# Reading the interface of a minibinder for a teichoic acid biosynthesis protein

The target is a teichoic acid biosynthesis protein from the Terrabacteria group, possibly one domain of it: MINRGKYPVLGVEISAIDYEYGVEAIINAAKTRSPLAMTALAVHGVMTGFFDPVHRRPLNAFDLVTPDGQPVRWACNWIHGIKLPDRVYGPALILKV

The starting design is an 89-residue minibinder: MRRRLRIERDKNGNVIAKVLDENGNEVMPPFYIPERFAPMLLGQEFAFAFLKISEDVLVIFLVSEDGDEHALVIPIPDQIKDVVDEFVQ

The site centres on a target strand running from L36 to L41. The binder's sixth strand pairs with it through backbone hydrogen bonds at positions 69, 71 and 73. The binder's first helix lies against target P35, A37 and F62, while its fifth strand reaches target A30 and I94. Two salt bridges join binder R36 to target D63 and binder D56 to target R33.

All structures and binding effects here are predictions, with no binder ever made or tested. Each mutant is built on, and compared with, the template, the best design so far.

## 1. Positions 51 and 71

Q: What follows from L to K at position 51 and A to L at position 71?

A: The mutant is far superior by the score and becomes the template. Binder L51 had no lasting contact, whereas K51 hydrogen-bonds to the backbone of target I94 and V97. Binder L71 keeps alanine's backbone pairing with target M38 and adds nonpolar contact with target I26 and M38. Both plausibly help, though their shares cannot be separated.

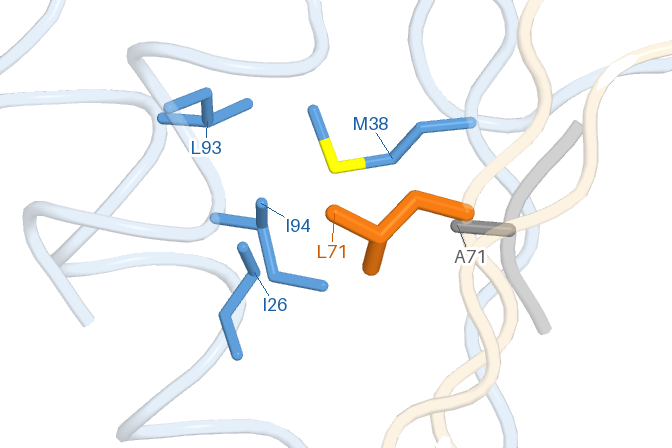
A to L at position 71 near target I26, M38, L93 and I94, with the old side chain gray, the new one orange and the target blue. Throughout, dashed lines are the polar contacts of just the one model drawn; the discussion ignores those that don't recur across predictions.

## 2. Positions 37, 70 and 73

Q: How do F to Y at position 37, H to L at position 70 and V to N at position 73 fare?

A: By the score, this mutant is far inferior. Binder Y37 gains a hydrogen bond to the target L36 backbone but leaves target P35, and binder L70 cannot make histidine's bond to target T39. Binder N73 bonds to the target I26 backbone but gives up valine's packing against target I26 and A29. A polar amide may suit that greasy patch poorly.

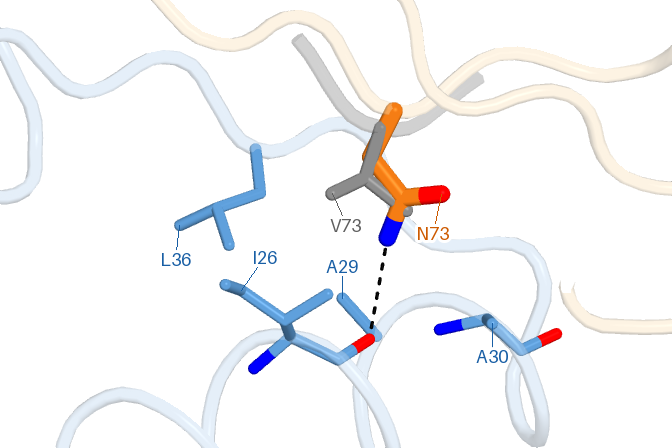
V to N at position 73, with target I26, A29, A30 and L36.

## 3. Positions 40 and 71

Q: What about M to Y at position 40 with L to V at position 71?

A: The result is inferior by the score. Binder Y40 still touches target L59 and F62 but trades target P58 for H55. The shorter binder V71 meets target M38 and I94 but no longer reaches I26. Either shift could loosen the fit.

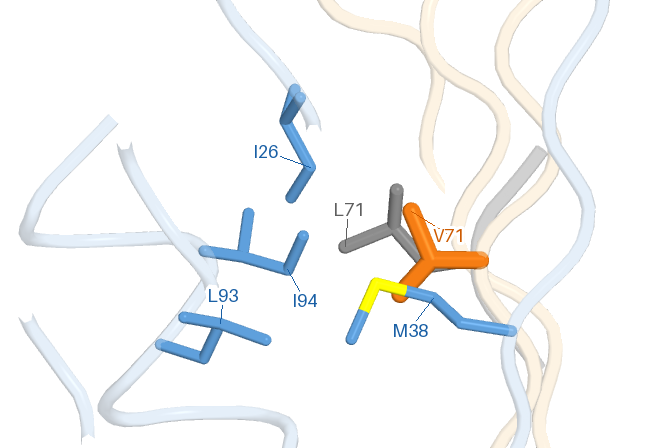
L to V at position 71, with target I26, M38, L93 and I94.

## 4. Position 40

Q: How does M to D at position 40 do alone?

A: It is inferior by the score. Binder D40 still touches target P58 and F62, and hydrogen-bonds to the target L59 backbone where methionine packed against that residue. One bond probably cannot repay the cost of placing a charge among nonpolar side chains.

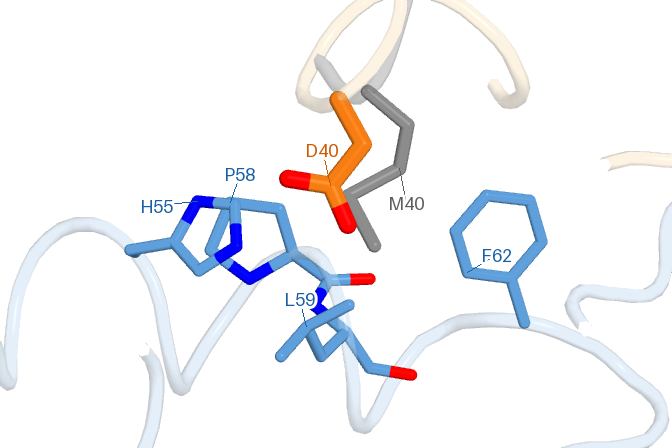
M to D at position 40, with target H55, P58, L59 and F62.

## 5. Positions 40, 59 and 70

Q: Where do M to I at position 40, V to D at position 59 and H to T at position 70 lead?

A: They give a mutant inferior by the score. Binder I40 loses target L59, binder D59 abandons valine's contact with target I94, and binder T70 loses the bond to target T39. Binder K51 also lets go of the target I94 backbone, so the blame may be shared.

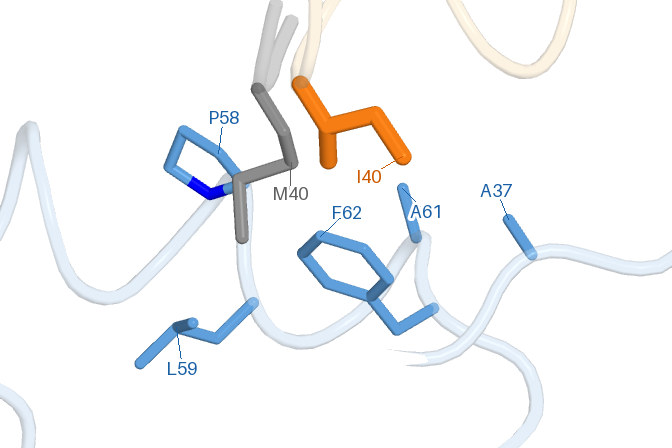
M to I at position 40, with target A37, P58, L59, A61 and F62.

## 6. Positions 34 and 74

Q: What comes of P to L at position 34 and I to V at position 74?

A: The score is about level, and the template stays. Binder L34 rests on target P35 as proline did, and either residue at binder position 74 only grazes it. These nonpolar exchanges seem tolerated, despite small packing losses elsewhere.

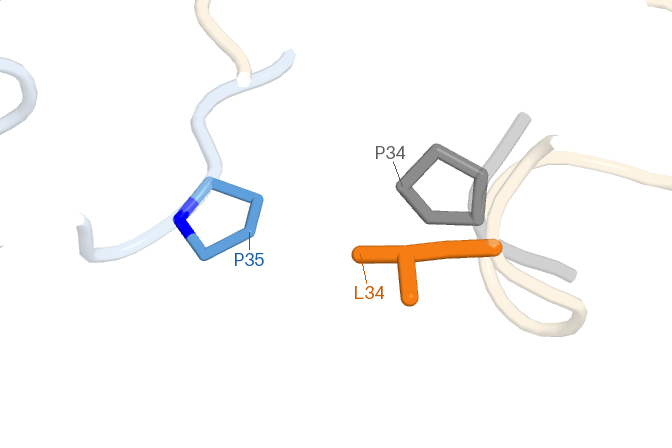
P to L at position 34, with target P35.

## 7. Positions 36 and 51

Q: How does the design respond to R to Y at position 36 and K to R at position 51?

A: Mutant and template are comparable by the score. Binder Y36 replaces the salt bridge to target D63 with a hydrogen bond and packing. Binder R51 loses lysine's backbone bonds, while binder D66 and D68 gain bonds to target H55. Gains and losses may cancel.

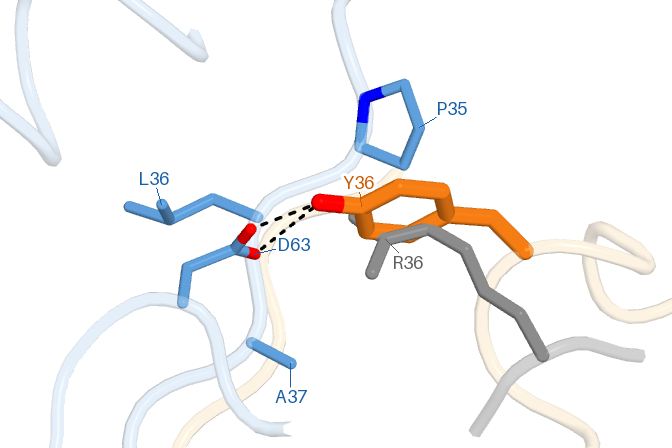
R to Y at position 36, with target P35, L36, A37 and D63.

## 8. Positions 68, 74 and 79

Q: What is the effect of D to S at position 68, I to V at position 74 and Q to E at position 79?

A: The score hardly moves. Binder positions 68 and 74 only brush the target before and after, and position 79 makes no lasting contact, so little appears to be at stake.

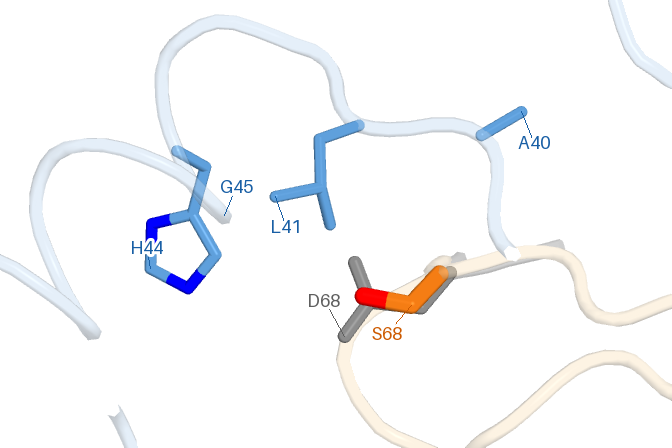
D to S at position 68, with target A40, L41, H44 and G45.

## 9. Position 47

Q: What happens with A to P at position 47?

A: This mutant is superior by the score and takes over as the template. Neither residue in this binder loop holds on to the target, so direct contacts do not explain the gain. Elsewhere, binder K51 now packs against target I94, binder D66 bonds to target H44, and binder D68 meets target L41. Proline restricts the backbone and may steady the binder's shape.

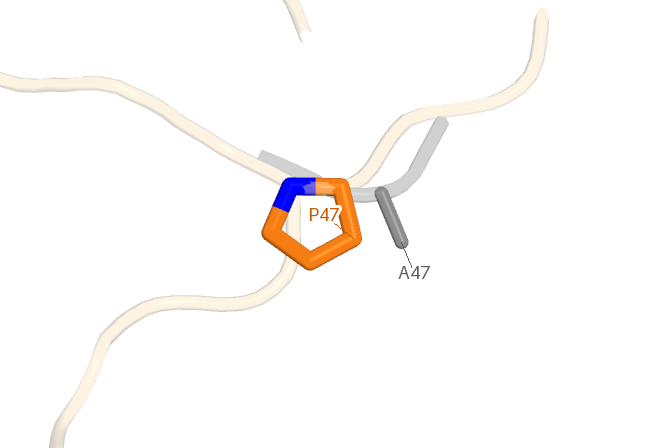
A to P at position 47, with no target residue close enough to draw.

## 10. Positions 40, 56 and 63

Q: How do M to I at position 40, D to N at position 56 and V to I at position 63 compare?

A: The combination is inferior by the score. In this template binder M40 touches target A37, A61 and F62, whereas the branched I40 touches target P58 and F62. Neutral binder N56 loses the salt bridge to target R33, and binder position 63 stays off the interface. Either of the first two substitutions could be responsible.

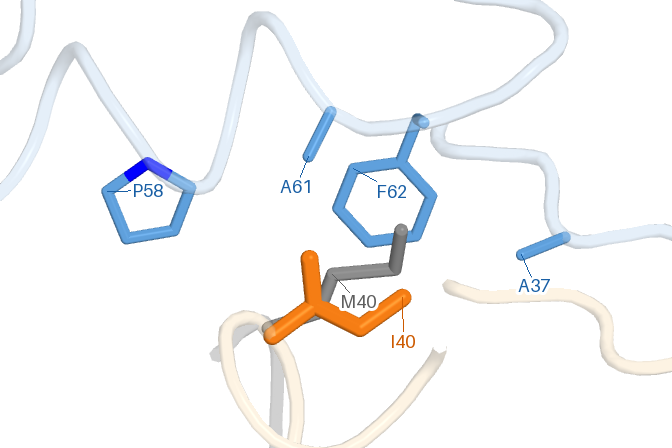
M to I at position 40, with target A37, P58, A61 and F62.

## 11. Positions 68 and 72

Q: What do D to Y at position 68 and L to I at position 72 bring?

A: By the score, they are inferior to the template. Binder Y68 spreads across target L41, G45 and L59 but loses aspartate's bond to the target A42 backbone, and binder D66 releases target H44. Binder I72 keeps leucine's contact with target A37. The bulky ring may disturb its neighbours, though it is not tried alone.

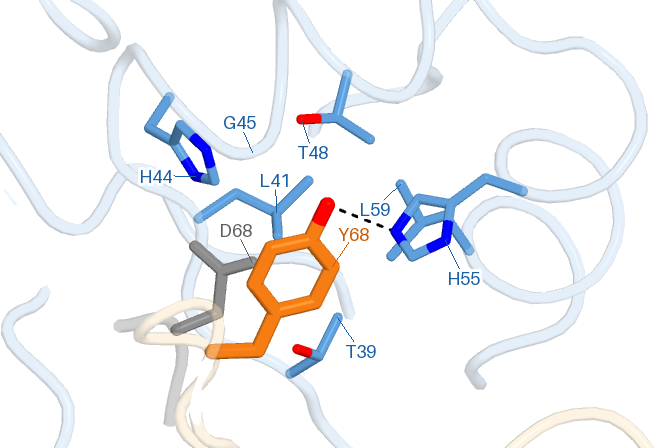
D to Y at position 68, with target T39, L41, H44, G45, T48, H55 and L59.

## 12. Positions 40 and 72

Q: How does M to K at position 40 work with L to E at position 72?

A: The pair is far inferior by the score. Binder K40 leaves target A37, A61 and F62 for H55, and binder E72 scarcely reaches target A37, which leucine covered. Packing by binder P34, F61 and H70 is also lost. Two charges on this nonpolar face probably unsettle the wider interface.

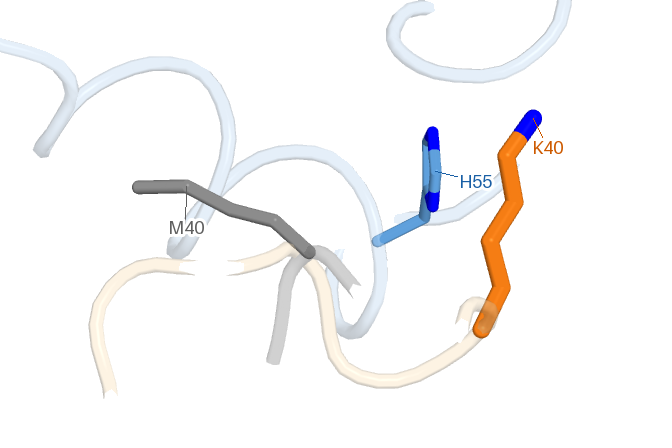
M to K at position 40, with target H55 and the old binder laid onto the new pose.

## 13. Positions 61, 66 and 68

Q: What results from F to Y at position 61, D to T at position 66 and D to S at position 68?

A: The score is essentially unchanged. Binder Y61 keeps target I94 but loses P91. Binder T66 and S68 stay against target H44 and L41 respectively, without the aspartates' hydrogen bonds, suggesting those bonds are dispensable.

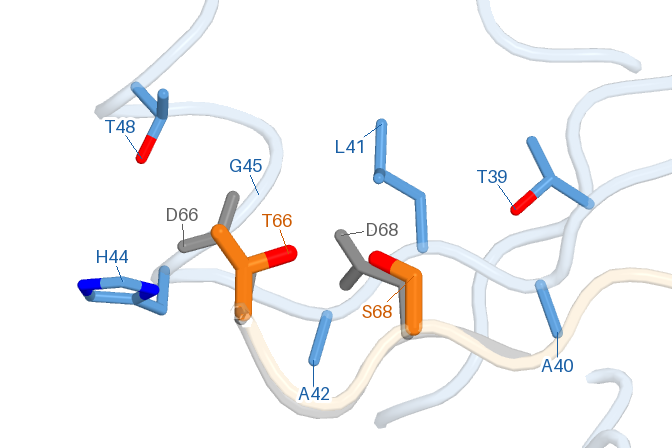
D to S at position 68 and D to T at position 66, with target T39, A40, L41, A42, H44, G45 and T48.

## 14. Positions 69 and 71

Q: Where does E to G at position 69 with L to F at position 71 leave the design?

A: It comes out inferior by the score. Binder G69 retains the backbone bonds but has no side chain to cover target G90 and P91. Binder F71 adds packing with target M38 and G90, yet binder F61 loses target P91 and I94. Crowding by the new ring or glycine's flexibility could be the cause.

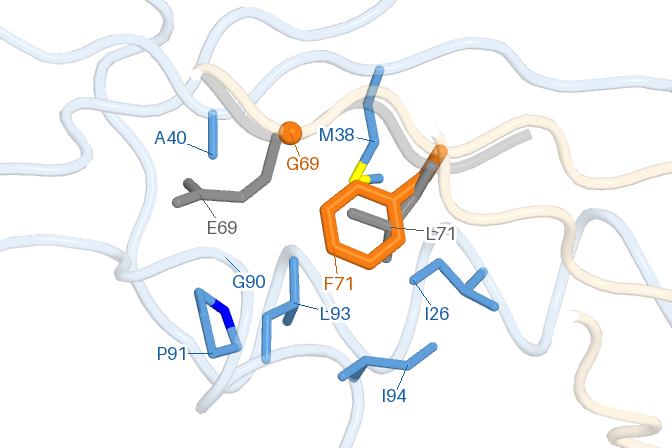
L to F at position 71 and E to G at position 69, with target I26, M38, A40, G90, P91, L93 and I94.

## 15. Positions 66, 68 and 70

Q: What about D to E at position 66, D to A at position 68 and H to N at position 70?

A: The mutant roughly ties the template by the score. Binder E66 moves from target H44 to H55, and binder A68 loses most of its contact. Binder N70 preserves histidine's bond to target T39 and its contact with target F62, which may be why the exchange is tolerated.

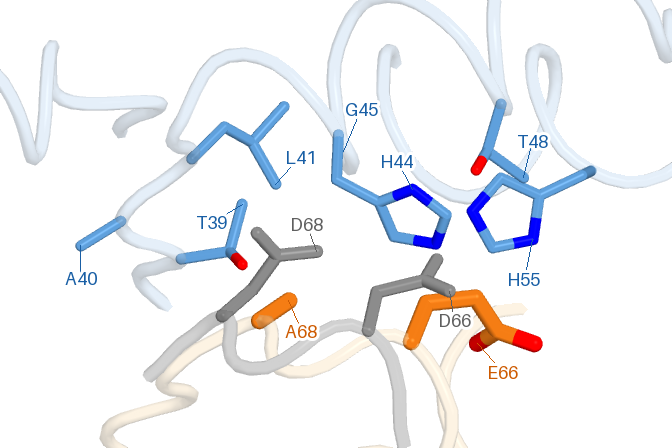
D to E at position 66 and D to A at position 68, with target T39, A40, L41, H44, G45, T48 and H55.

## 16. Position 66

Q: How does D to F at position 66 fare alone?

A: By the score, there is little difference. Binder F66 exchanges a hydrogen bond to target H44 for packing against target H44, T48 and H55. This loop position apparently accepts either chemistry.

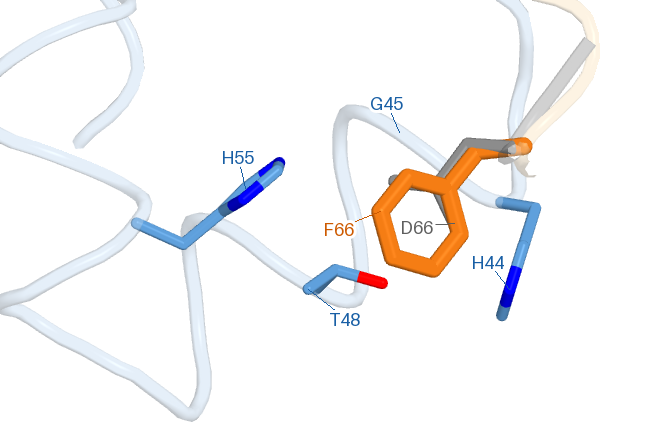
D to F at position 66, with target H44, G45, T48 and H55.

## 17. Positions 37, 61 and 69

Q: What follows from F to W at position 37, F to W at position 61 and E to H at position 69?

A: The mutant is superior by the score and becomes the template. Binder W37 keeps target P35, L36 and A37, and binder W61 keeps target P91 and I94, perhaps covering them more fully. Binder H69 loses a backbone bond to target T39 but still covers target G90 and P91, and removes a negative charge beside target D68. Larger rings and less repulsion could both contribute.

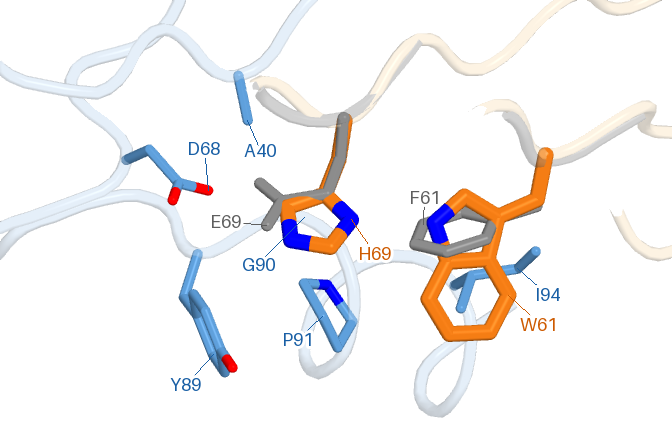
E to H at position 69 and F to W at position 61, with target A40, D68, Y89, G90, P91 and I94.

## 18. Positions 36, 57 and 73

Q: What comes of R to V at position 36, V to I at position 57 and V to R at position 73?

A: The outcome is far inferior by the score, and the binder adopts a different pose. Binder V36 sits against target W74, A75 and W78, having lost the link to target D63. Binder I57 leaves target A30, and binder R73 only skims target W78. A long, charged arginine probably cannot occupy valine's niche among target I26, A29 and L36, although all three substitutions may play a part.

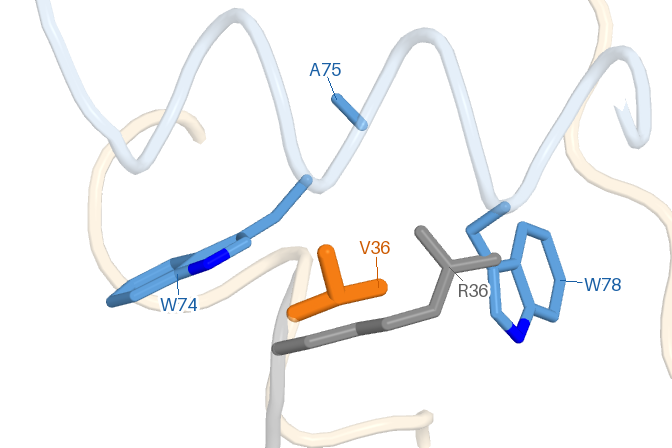
R to V at position 36, with target W74, A75 and W78 and the old binder laid onto the new pose.

## What this target wants

The best design overall is mutant 17, far superior to the start by the score and with a confidently predicted interface. It carries W37, P47, K51, W61, H69 and L71.

Its sequence is: MRRRLRIERDKNGNVIAKVLDENGNEVMPPFYIPERWAPMLLGQEFPFAFKKISEDVLVIWLVSEDGDHHLLVIPIPDQIKDVVDEFVQ

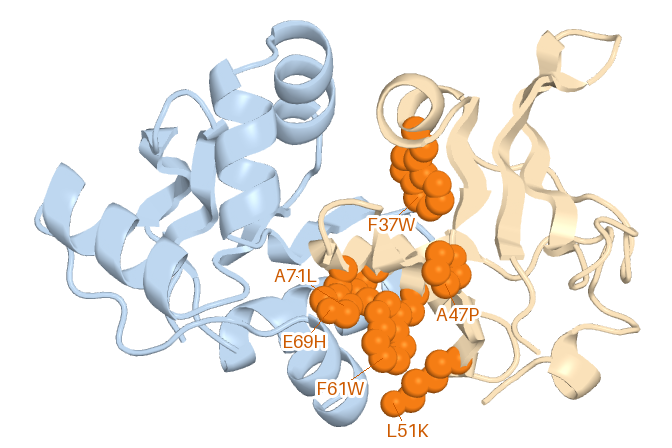
The final complex, with the target pale blue, the binder pale orange and side chains that differ from the start as orange spheres.

The predictions favor a binder strand paired with target L36, M38 and A40, with nonpolar side chains on both faces. On the binder, that means leucine at 71, valine at 73 and leucine at 72. Position 70 appears to want histidine or asparagine to bond with target T39, and position 69 a side chain that covers target G90 and P91, preferably without a negative charge near target D68.

Around the strand, they favor flexible, nonpolar methionine at binder position 40 against target F62, and large aromatic rings at 37 and 61. Proline at 47 helps from outside the interface. Lysine at 51 and the salt bridges from R36 and D56 are reasonable to keep, though their separate value is unproven. Positions 34, 66 and 74 are forgiving, as is 68 for small residues.

The predictions argue against charge at binder position 40 and, from combined substitutions only, against polar or charged residues at 59, 72 and 73, a bulky ring at 68, and valine or phenylalanine at 71.